# Fitting a nanobody to the phosphatase NudJ

A protein surface that mixes charged side chains, hydrophobic groups and exposed backbone poses a chemical problem: a binder must fit its shape while making up for the water stripped from its polar atoms. This site on phosphatase NudJ, from Alteromonadales, is such a surface.

Target sequence: MQERYRPNVTVAAVVHYKGRFLLVEERIDQQIVFNQPAGHIEANESVEQACSRELYEETGIRAQADSLICIYQFQANNNASYLRFTFAIELEALSPIRPQDPQIISAQWLTYDEIKQQQSTHRSPLVMQSIDDYLANKQHDLSILNHDFL

Starting nanobody: QVQLVESGGGLVQTGDSLRLSCAASGRPISSYGMGWFRQAPGKERELVAAIDFDGDDTYYADFAKGRFTISRDNAKNMLYLRMSSLKPEDTAVYYCAANTSLGVITSEEDVNYWGQGTQVTVSS

This is the structural model for those sequences.
Amino acid sequence: MQERYRPNVTVAAVVHYKGRFLLVEERIDQQIVFNQPAGHIEANESVEQACSRELYEETGIRAQADSLICIYQFQANNNASYLRFTFAIELEALSPIRPQDPQIISAQWLTYDEIKQQQSTHRSPLVMQSIDDYLANKQHDLSILNHDFL
Amino acid sequence: QVQLVESGGGLVQTGDSLRLSCAASGRPISSYGMGWFRQAPGKERELVAAIDFDGDDTYYADFAKGRFTISRDNAKNMLYLRMSSLKPEDTAVYYCAANTSLGVITSEEDVNYWGQGTQVTVSS
């Protein structure tokens, strides 16, 4: 009997302020990688709620998604499969960075060029792709997401 | 990671002016909100002044208002504190500070990187 295909379902936030994007630096298997604030969805929460929760847990910033950039479907190098809901958040004011998750080494505001120069440290190609899609104005109204039946 | 080195401290007389500098290396200062703290002997380290990553917003402690000016030169990777009308109670070690939040530092808890400090001594 064949097991059902069960991709990892994750959320991520492209957070922008005055020409800079927020990335988190984390240690995974003794390697330092950079990613958007991101993580798996959990039971009994909407994908929008998961986005806000992961943002807070990894950076200490409290904000809600403004739009949906894309739902990326991809397969990682270890054959793990992902469905990544990637949101845009445009901040109007800064707040202190205070990661709650001890696996987060830091959160850093980086310019596009700085992020591109560090591309070999990215958790996945989606780190750069998500920012490119944001800059290309590929954003969708959140009304496409319905969680009334949770 | 950024490294911060203060300079410009020294012994001065009451009423004098002094300009502190903080040279940054490793990463551009434009990646950080910046600030100055000071610590007098036997006292807790306290915020003196702070400035956000692009200079649009500043903060001054009450004792510094009207006497001290924080500024930054992102092109030269430098932070400054101009101190005028110095008083004996301004005697302290002054520390350069940076945060990764880009915004104005409000407390020691916001600071990610510290300099080693520069001594300012104001005699009567």

Numbering runs sequentially along each chain, without an antibody scheme. All structures and outcomes come from comparing computed models, and none is measured.

In the starting model, the binder's CDR1 loop reaches target Arg20, Gln108 and Glu114. CDR2 meets target Lys18 and Arg20, while CDR3 lies along the target loop from Leu94 to Arg98 and the neighbouring strands. Each design changes the running best, initially this nanobody.

## Phe53Trp/Asp54Tyr/Asp56Gly

Does the Phe53Trp/Asp54Tyr/Asp56Gly design gain or lose affinity?

Prediction: It loses affinity.

Binder Phe53 rests against target Lys18 and Arg20, and both aspartates form salt bridges with that lysine. The changed design cannot be placed reliably. Losing the charge pairs may contribute, but so may the larger ring.

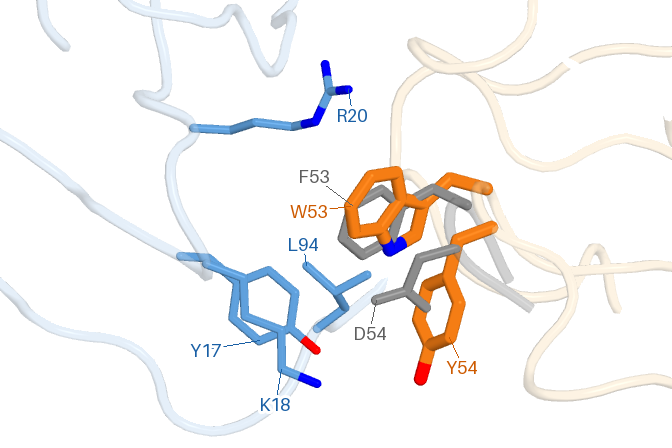
Phe53Trp and Asp54Tyr near target Lys18 and Arg20, with old side chains gray, new ones orange and target residues blue. Here and below, any dashes link polar atoms that lie close in one sampled model; only those that persist from model to model count as bonds in the text.

## Ser30Pro

What is the net effect of Ser30Pro on binding?

Prediction: A net loss.

Binder Ser30 hydrogen-bonds through its backbone to target Arg20. With proline, the binding geometry is uncertain. Its ring restricts the backbone, which may disfavor the shape this bond needs.

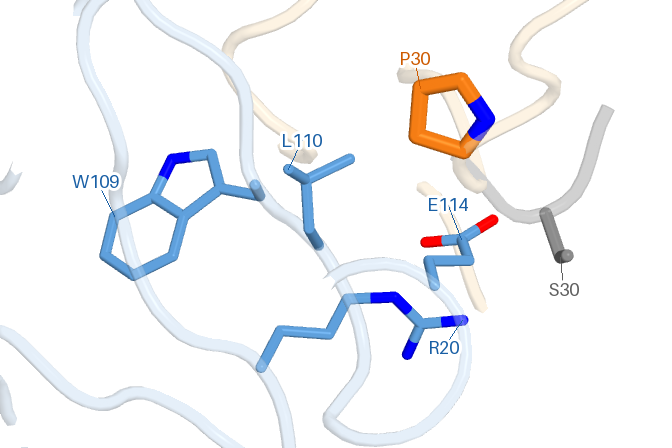
Ser30Pro, overlaid on the earlier pose, near target Arg20 and Glu114.

## Ser101Met

Might the Ser101Met design bind more poorly?

Prediction: Yes, poorer binding is expected.

Binder Ser101 nestles against target Pro96 and Ile97 and hydrogen-bonds to the latter's backbone. Methionine yields no dependable pose, perhaps because it is too long and lacks a hydroxyl.

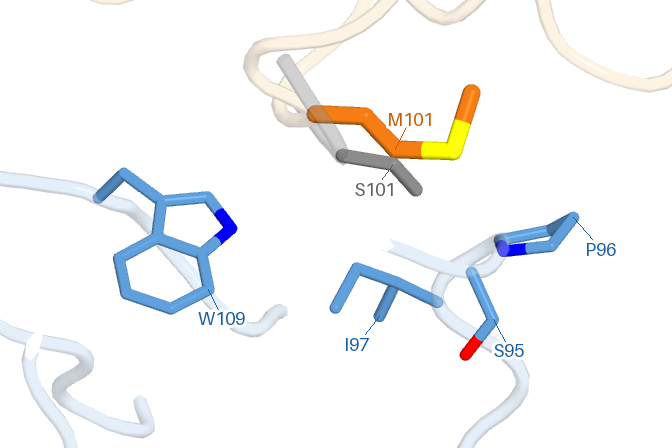
Ser101Met beside target Pro96, Ile97 and Trp109.

## Gly33Ala/Phe53Trp/Asp110Asn

Is binding increased, decreased or unchanged by Gly33Ala/Phe53Trp/Asp110Asn?

Prediction: Decreased, so the starting nanobody remains the running best.

Binder Gly33 has no steady contact, Phe53 leans on target Lys18 and Arg20, and binder Asp110 pairs with target Arg98. Added bulk or lost charge could matter, but the new complex is too uncertain to say.

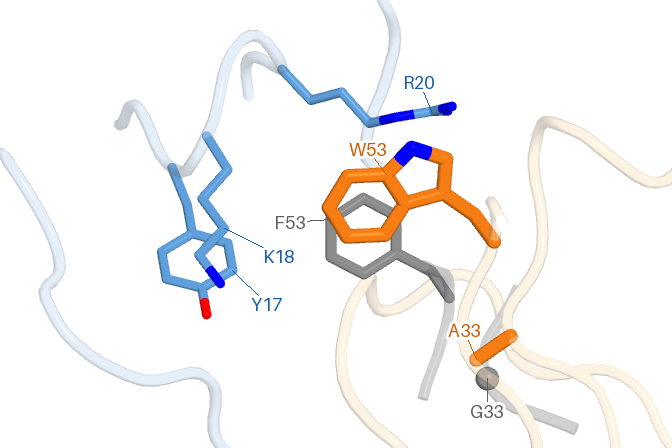
Phe53Trp and Gly33Ala with target Tyr17, Lys18 and Arg20.

## Thr100Asp

Judge the Thr100Asp design: does binding drop?

Prediction: No, it climbs, and the change is carried forward.

Binder Thr100 hydrogen-bonds to the backbone of target Ala107, whereas aspartate only grazes target Ile97, Ala107 and Trp109. Binder Asp110 also loses its packing against target Pro96. These contacts do not explain the gain.

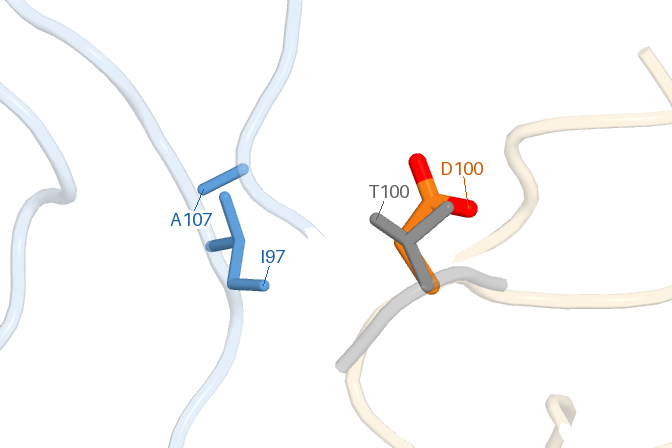
Thr100Asp beside target Ile97 and Ala107.

## Gly103Ile/Asn112His

Is Gly103Ile/Asn112His an improvement or a regression over the running best?

Prediction: An improvement, and both changes are kept.

Binder Gly103 only brushes target Leu94, while isoleucine packs against both Leu94 and Pro96. Binder Asn112 has no steady partner, while histidine lies against target Ile97 and hydrogen-bonds to its backbone. Either change could help by engaging this loop, apparently outweighing the loss of CDR2's packing and salt bridges with target Lys18.

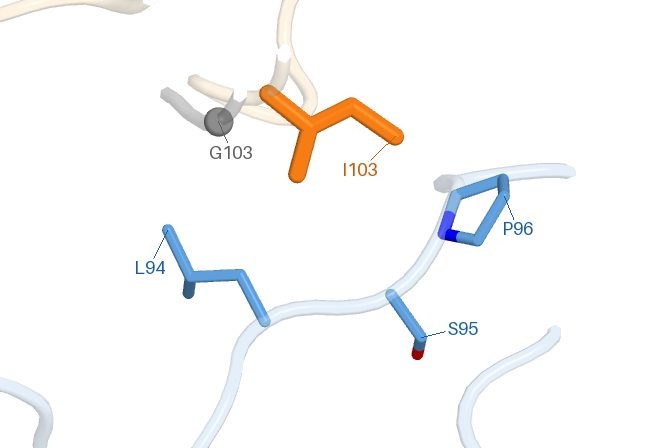
Gly103Ile beside target Leu94, Ser95 and Pro96.

## Ile29Leu/Tyr32Phe/Val104Pro

Does the Ile29Leu/Tyr32Phe/Val104Pro design gain or lose affinity?

Prediction: It gains a great deal and becomes the running best.

None of these positions steadily touches the target before or after, although binder Ile103 gains packing against target Ser95. That hardly explains so large an effect. Proline may stiffen CDR3, or CDR1 may settle differently.

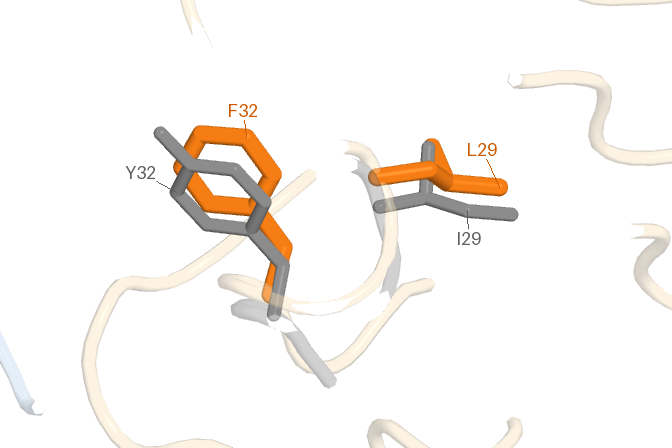
Ile29Leu and Tyr32Phe, with no target residue close enough to draw.

## Arg27His/Leu102Ser/Asp110Gln

What is the net effect of Arg27His/Leu102Ser/Asp110Gln on binding?

Prediction: A large net loss, so the running best stands.

Beforehand, binder Arg27 lies against target Gln108, binder Leu102 against target Leu94 and Trp109, and binder Asp110 pairs with target Arg98. Afterwards, no trustworthy pose emerges. Small, polar serine seems ill suited to that hydrophobic patch, but its effect is not isolated.

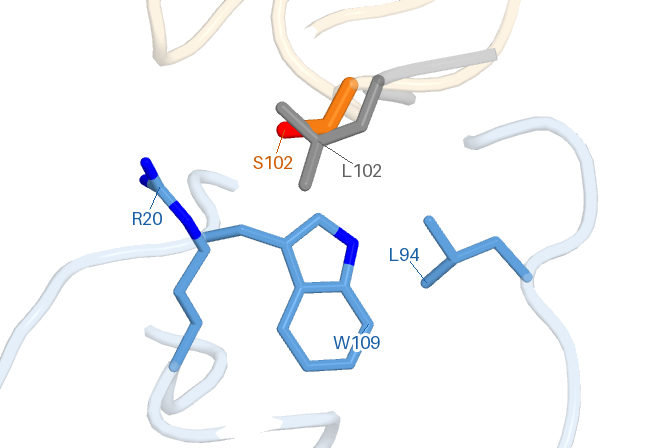
Leu102Ser, overlaid on the earlier pose, with target Arg20, Leu94 and Trp109.

## Asp57Glu/His112Asn

Might the Asp57Glu/His112Asn design bind more poorly?

Prediction: Yes, poorer binding is expected, and the design is set aside.

Binder position 57 has no steady contact either way. Restoring Asn112 trades histidine's packing and hydrogen bond with target Ile97 for a glancing touch. That is the likelier cause, even though binder Asp100 and Asp110 gain packing against target Ile97 and Pro96, respectively.

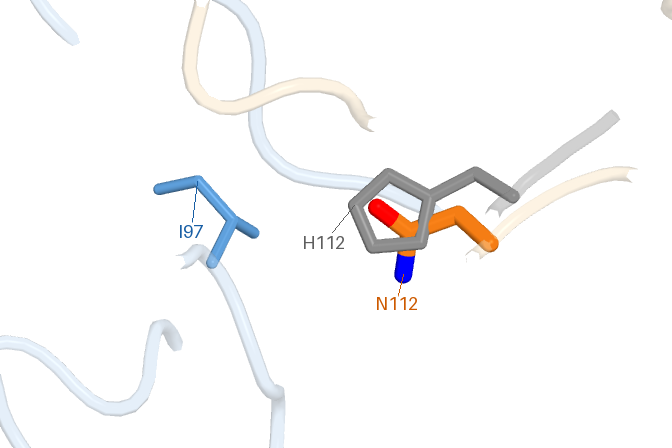
His112Asn beside target Ile97.

## Arg27Gln/Ser101Met

Is binding increased, decreased or unchanged by Arg27Gln/Ser101Met?

Prediction: Greatly decreased, and neither change is kept.

The original side chains meet target Gln108 and the Pro96–Ile97 stretch, respectively, and their replacements leave the pose unresolved. Ser101Met is already unfavorable alone, so it plausibly contributes here, though Arg27Gln may add to the loss.

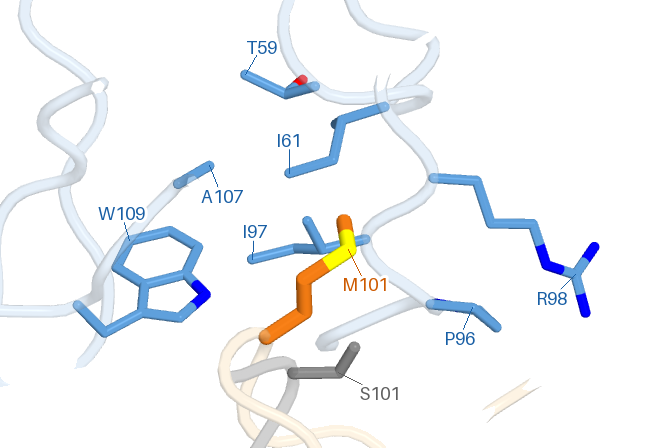
Ser101Met, overlaid on the earlier pose, near target Pro96, Ile97 and Trp109.

## Pro28Asn/Ser101Met/Ile103Tyr

Judge the Pro28Asn/Ser101Met/Ile103Tyr design: does binding drop?

Prediction: Yes, it drops sharply, and the running best stands.

Binder Pro28 merely skims target Glu114, but binder Ser101 and Ile103 together cover target Leu94 through Ile97. Larger side chains could crowd this loop. With no reliable pose and methionine again present, tyrosine cannot be judged separately.

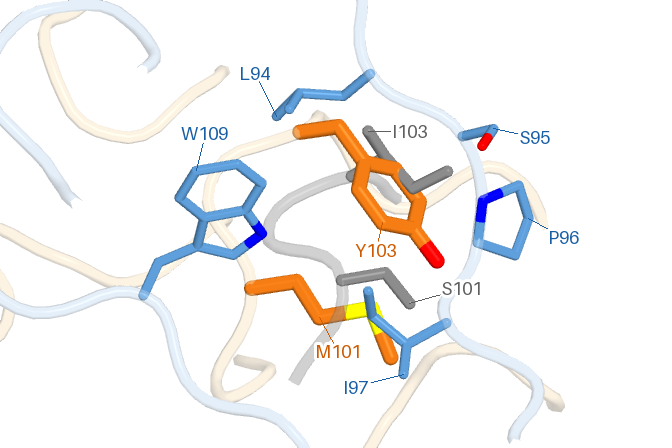
Ile103Tyr and Ser101Met along target Leu94 through Ile97.

## Asp57Glu/Ile105Pro/Asp110Glu

Is Asp57Glu/Ile105Pro/Asp110Glu an improvement or a regression in binding?

Prediction: An improvement, and all three changes are carried forward.

Binder positions 57 and 105 make no steady contact before or after. Binder Asp110 forms a salt bridge with target Arg98, which glutamate scarcely touches. The contacts leave the gain unexplained, although a second consecutive proline might help shape CDR3.

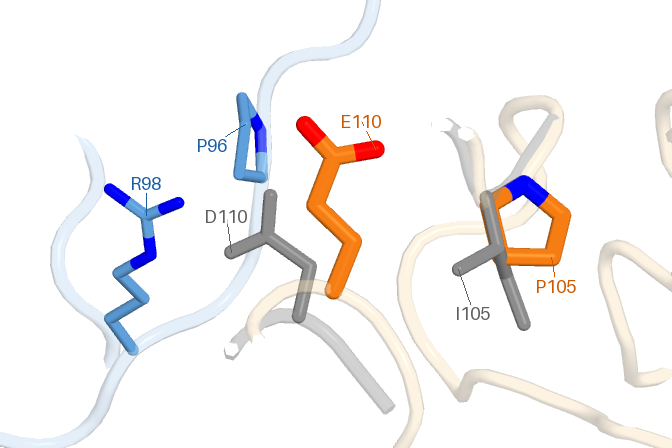
Asp110Glu and Ile105Pro with target Pro96 and Arg98.

## Arg27Lys/Ser31Asn/Ile103Glu

Does the Arg27Lys/Ser31Asn/Ile103Glu design gain or lose affinity?

Prediction: It loses a great deal and is discarded.

In the running best, binder Arg27 packs and hydrogen-bonds with target Gln108, binder Ser31 grazes target Glu114, and binder Ile103 covers target Leu94 and Pro96. The new design has no convincing placement. Putting a charge against nonpolar side chains is probably costly, though the other changes may share responsibility.

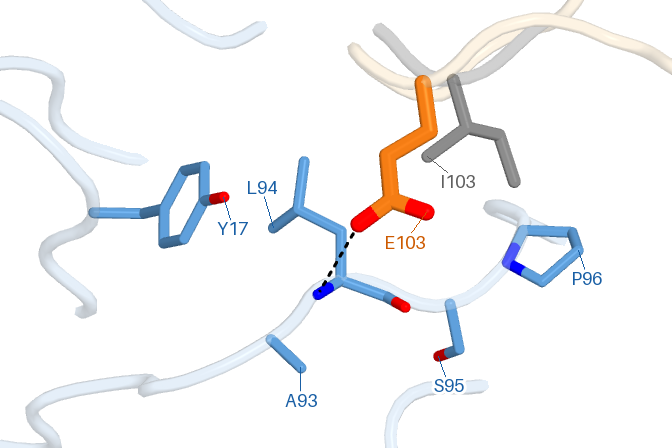
Ile103Glu near target Tyr17, Leu94 and Pro96.

## Ile103Ser

What is the net effect of Ile103Ser on binding?

Prediction: A net loss, so isoleucine stays.

Packing against target Leu94 and Pro96 dwindles to a light touch on Leu94, and binder Glu109 loses its salt bridge with target Arg98. This change isolates position 103, and suggests that isoleucine's hydrophobic bulk both covers the target loop and steadies other CDR3 contacts.

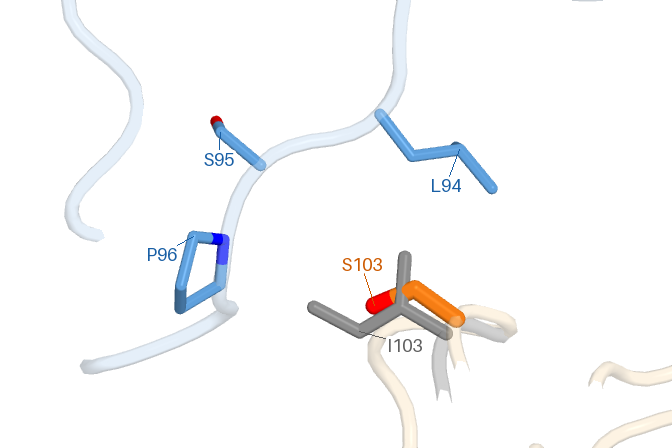
Ile103Ser beside target Leu94, Ser95 and Pro96.

## Phe53Leu/Ser101Asp/Glu110Phe

Might the Phe53Leu/Ser101Asp/Glu110Phe design bind more poorly?

Prediction: Yes, much poorer binding is expected, and the changes are dropped.

Binder Phe53 rests on target Arg20, binder Ser101 bonds to the backbone of target Ile97, and binder Glu110 just reaches target Arg98. The replacements give no dependable pose. Aspartate, like methionine, may fit serine's niche badly, but any of the three changes could be responsible.

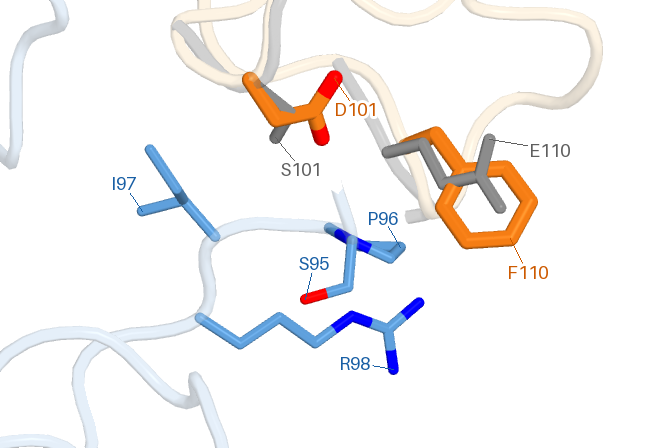
Ser101Asp and Glu110Phe near target Pro96, Ile97 and Arg98.

## The overall best and what the target wants

The best design comes from the Asp57Glu/Ile105Pro/Asp110Glu step and also carries Ile29Leu/Tyr32Phe/Thr100Asp/Gly103Ile/Val104Pro/Asn112His. It is predicted to bind far better than the start, with a confidently modelled interface.

Final sequence: QVQLVESGGGLVQTGDSLRLSCAASGRPLSSFGMGWFRQAPGKERELVAAIDFDGDETYYADFAKGRFTISRDNAKNMLYLRMSSLKPEDTAVYYCAANDSLIPPTSEEEVHYWGQGTQVTVSS

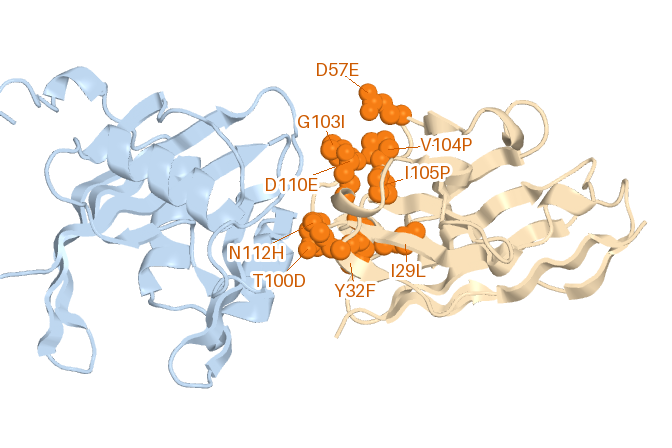
The final complex, with the target pale blue, the binder pale orange and side chains that differ from the start as orange spheres.

The predictions favor a CDR3 that follows the target loop from Leu94 to Arg98. Hydrophobic binder Leu102 and Ile103 cover target Leu94, Pro96 and Trp109. The binder's small, polar Ser101 and ring-bearing His112 each combine packing with a hydrogen bond to the backbone of target Ile97, while acidic binder Glu109 pairs with target Arg98.

Around this core, the binder's long Arg27 engages target Gln108, and its Ser30 backbone and aromatic Phe53 meet target Arg20. Salt bridges to target Lys18 appear dispensable once CDR3 makes its added contacts. Changes without direct contacts, including prolines at binder positions 104 and 105, are favored in combination but untested alone.

The predictions argue against proline at binder position 30, methionine at 101 and serine at 103. More tentatively, since these come with other changes, they discourage aspartate at 101, serine at 102, glutamate or tyrosine at 103 and asparagine at 112.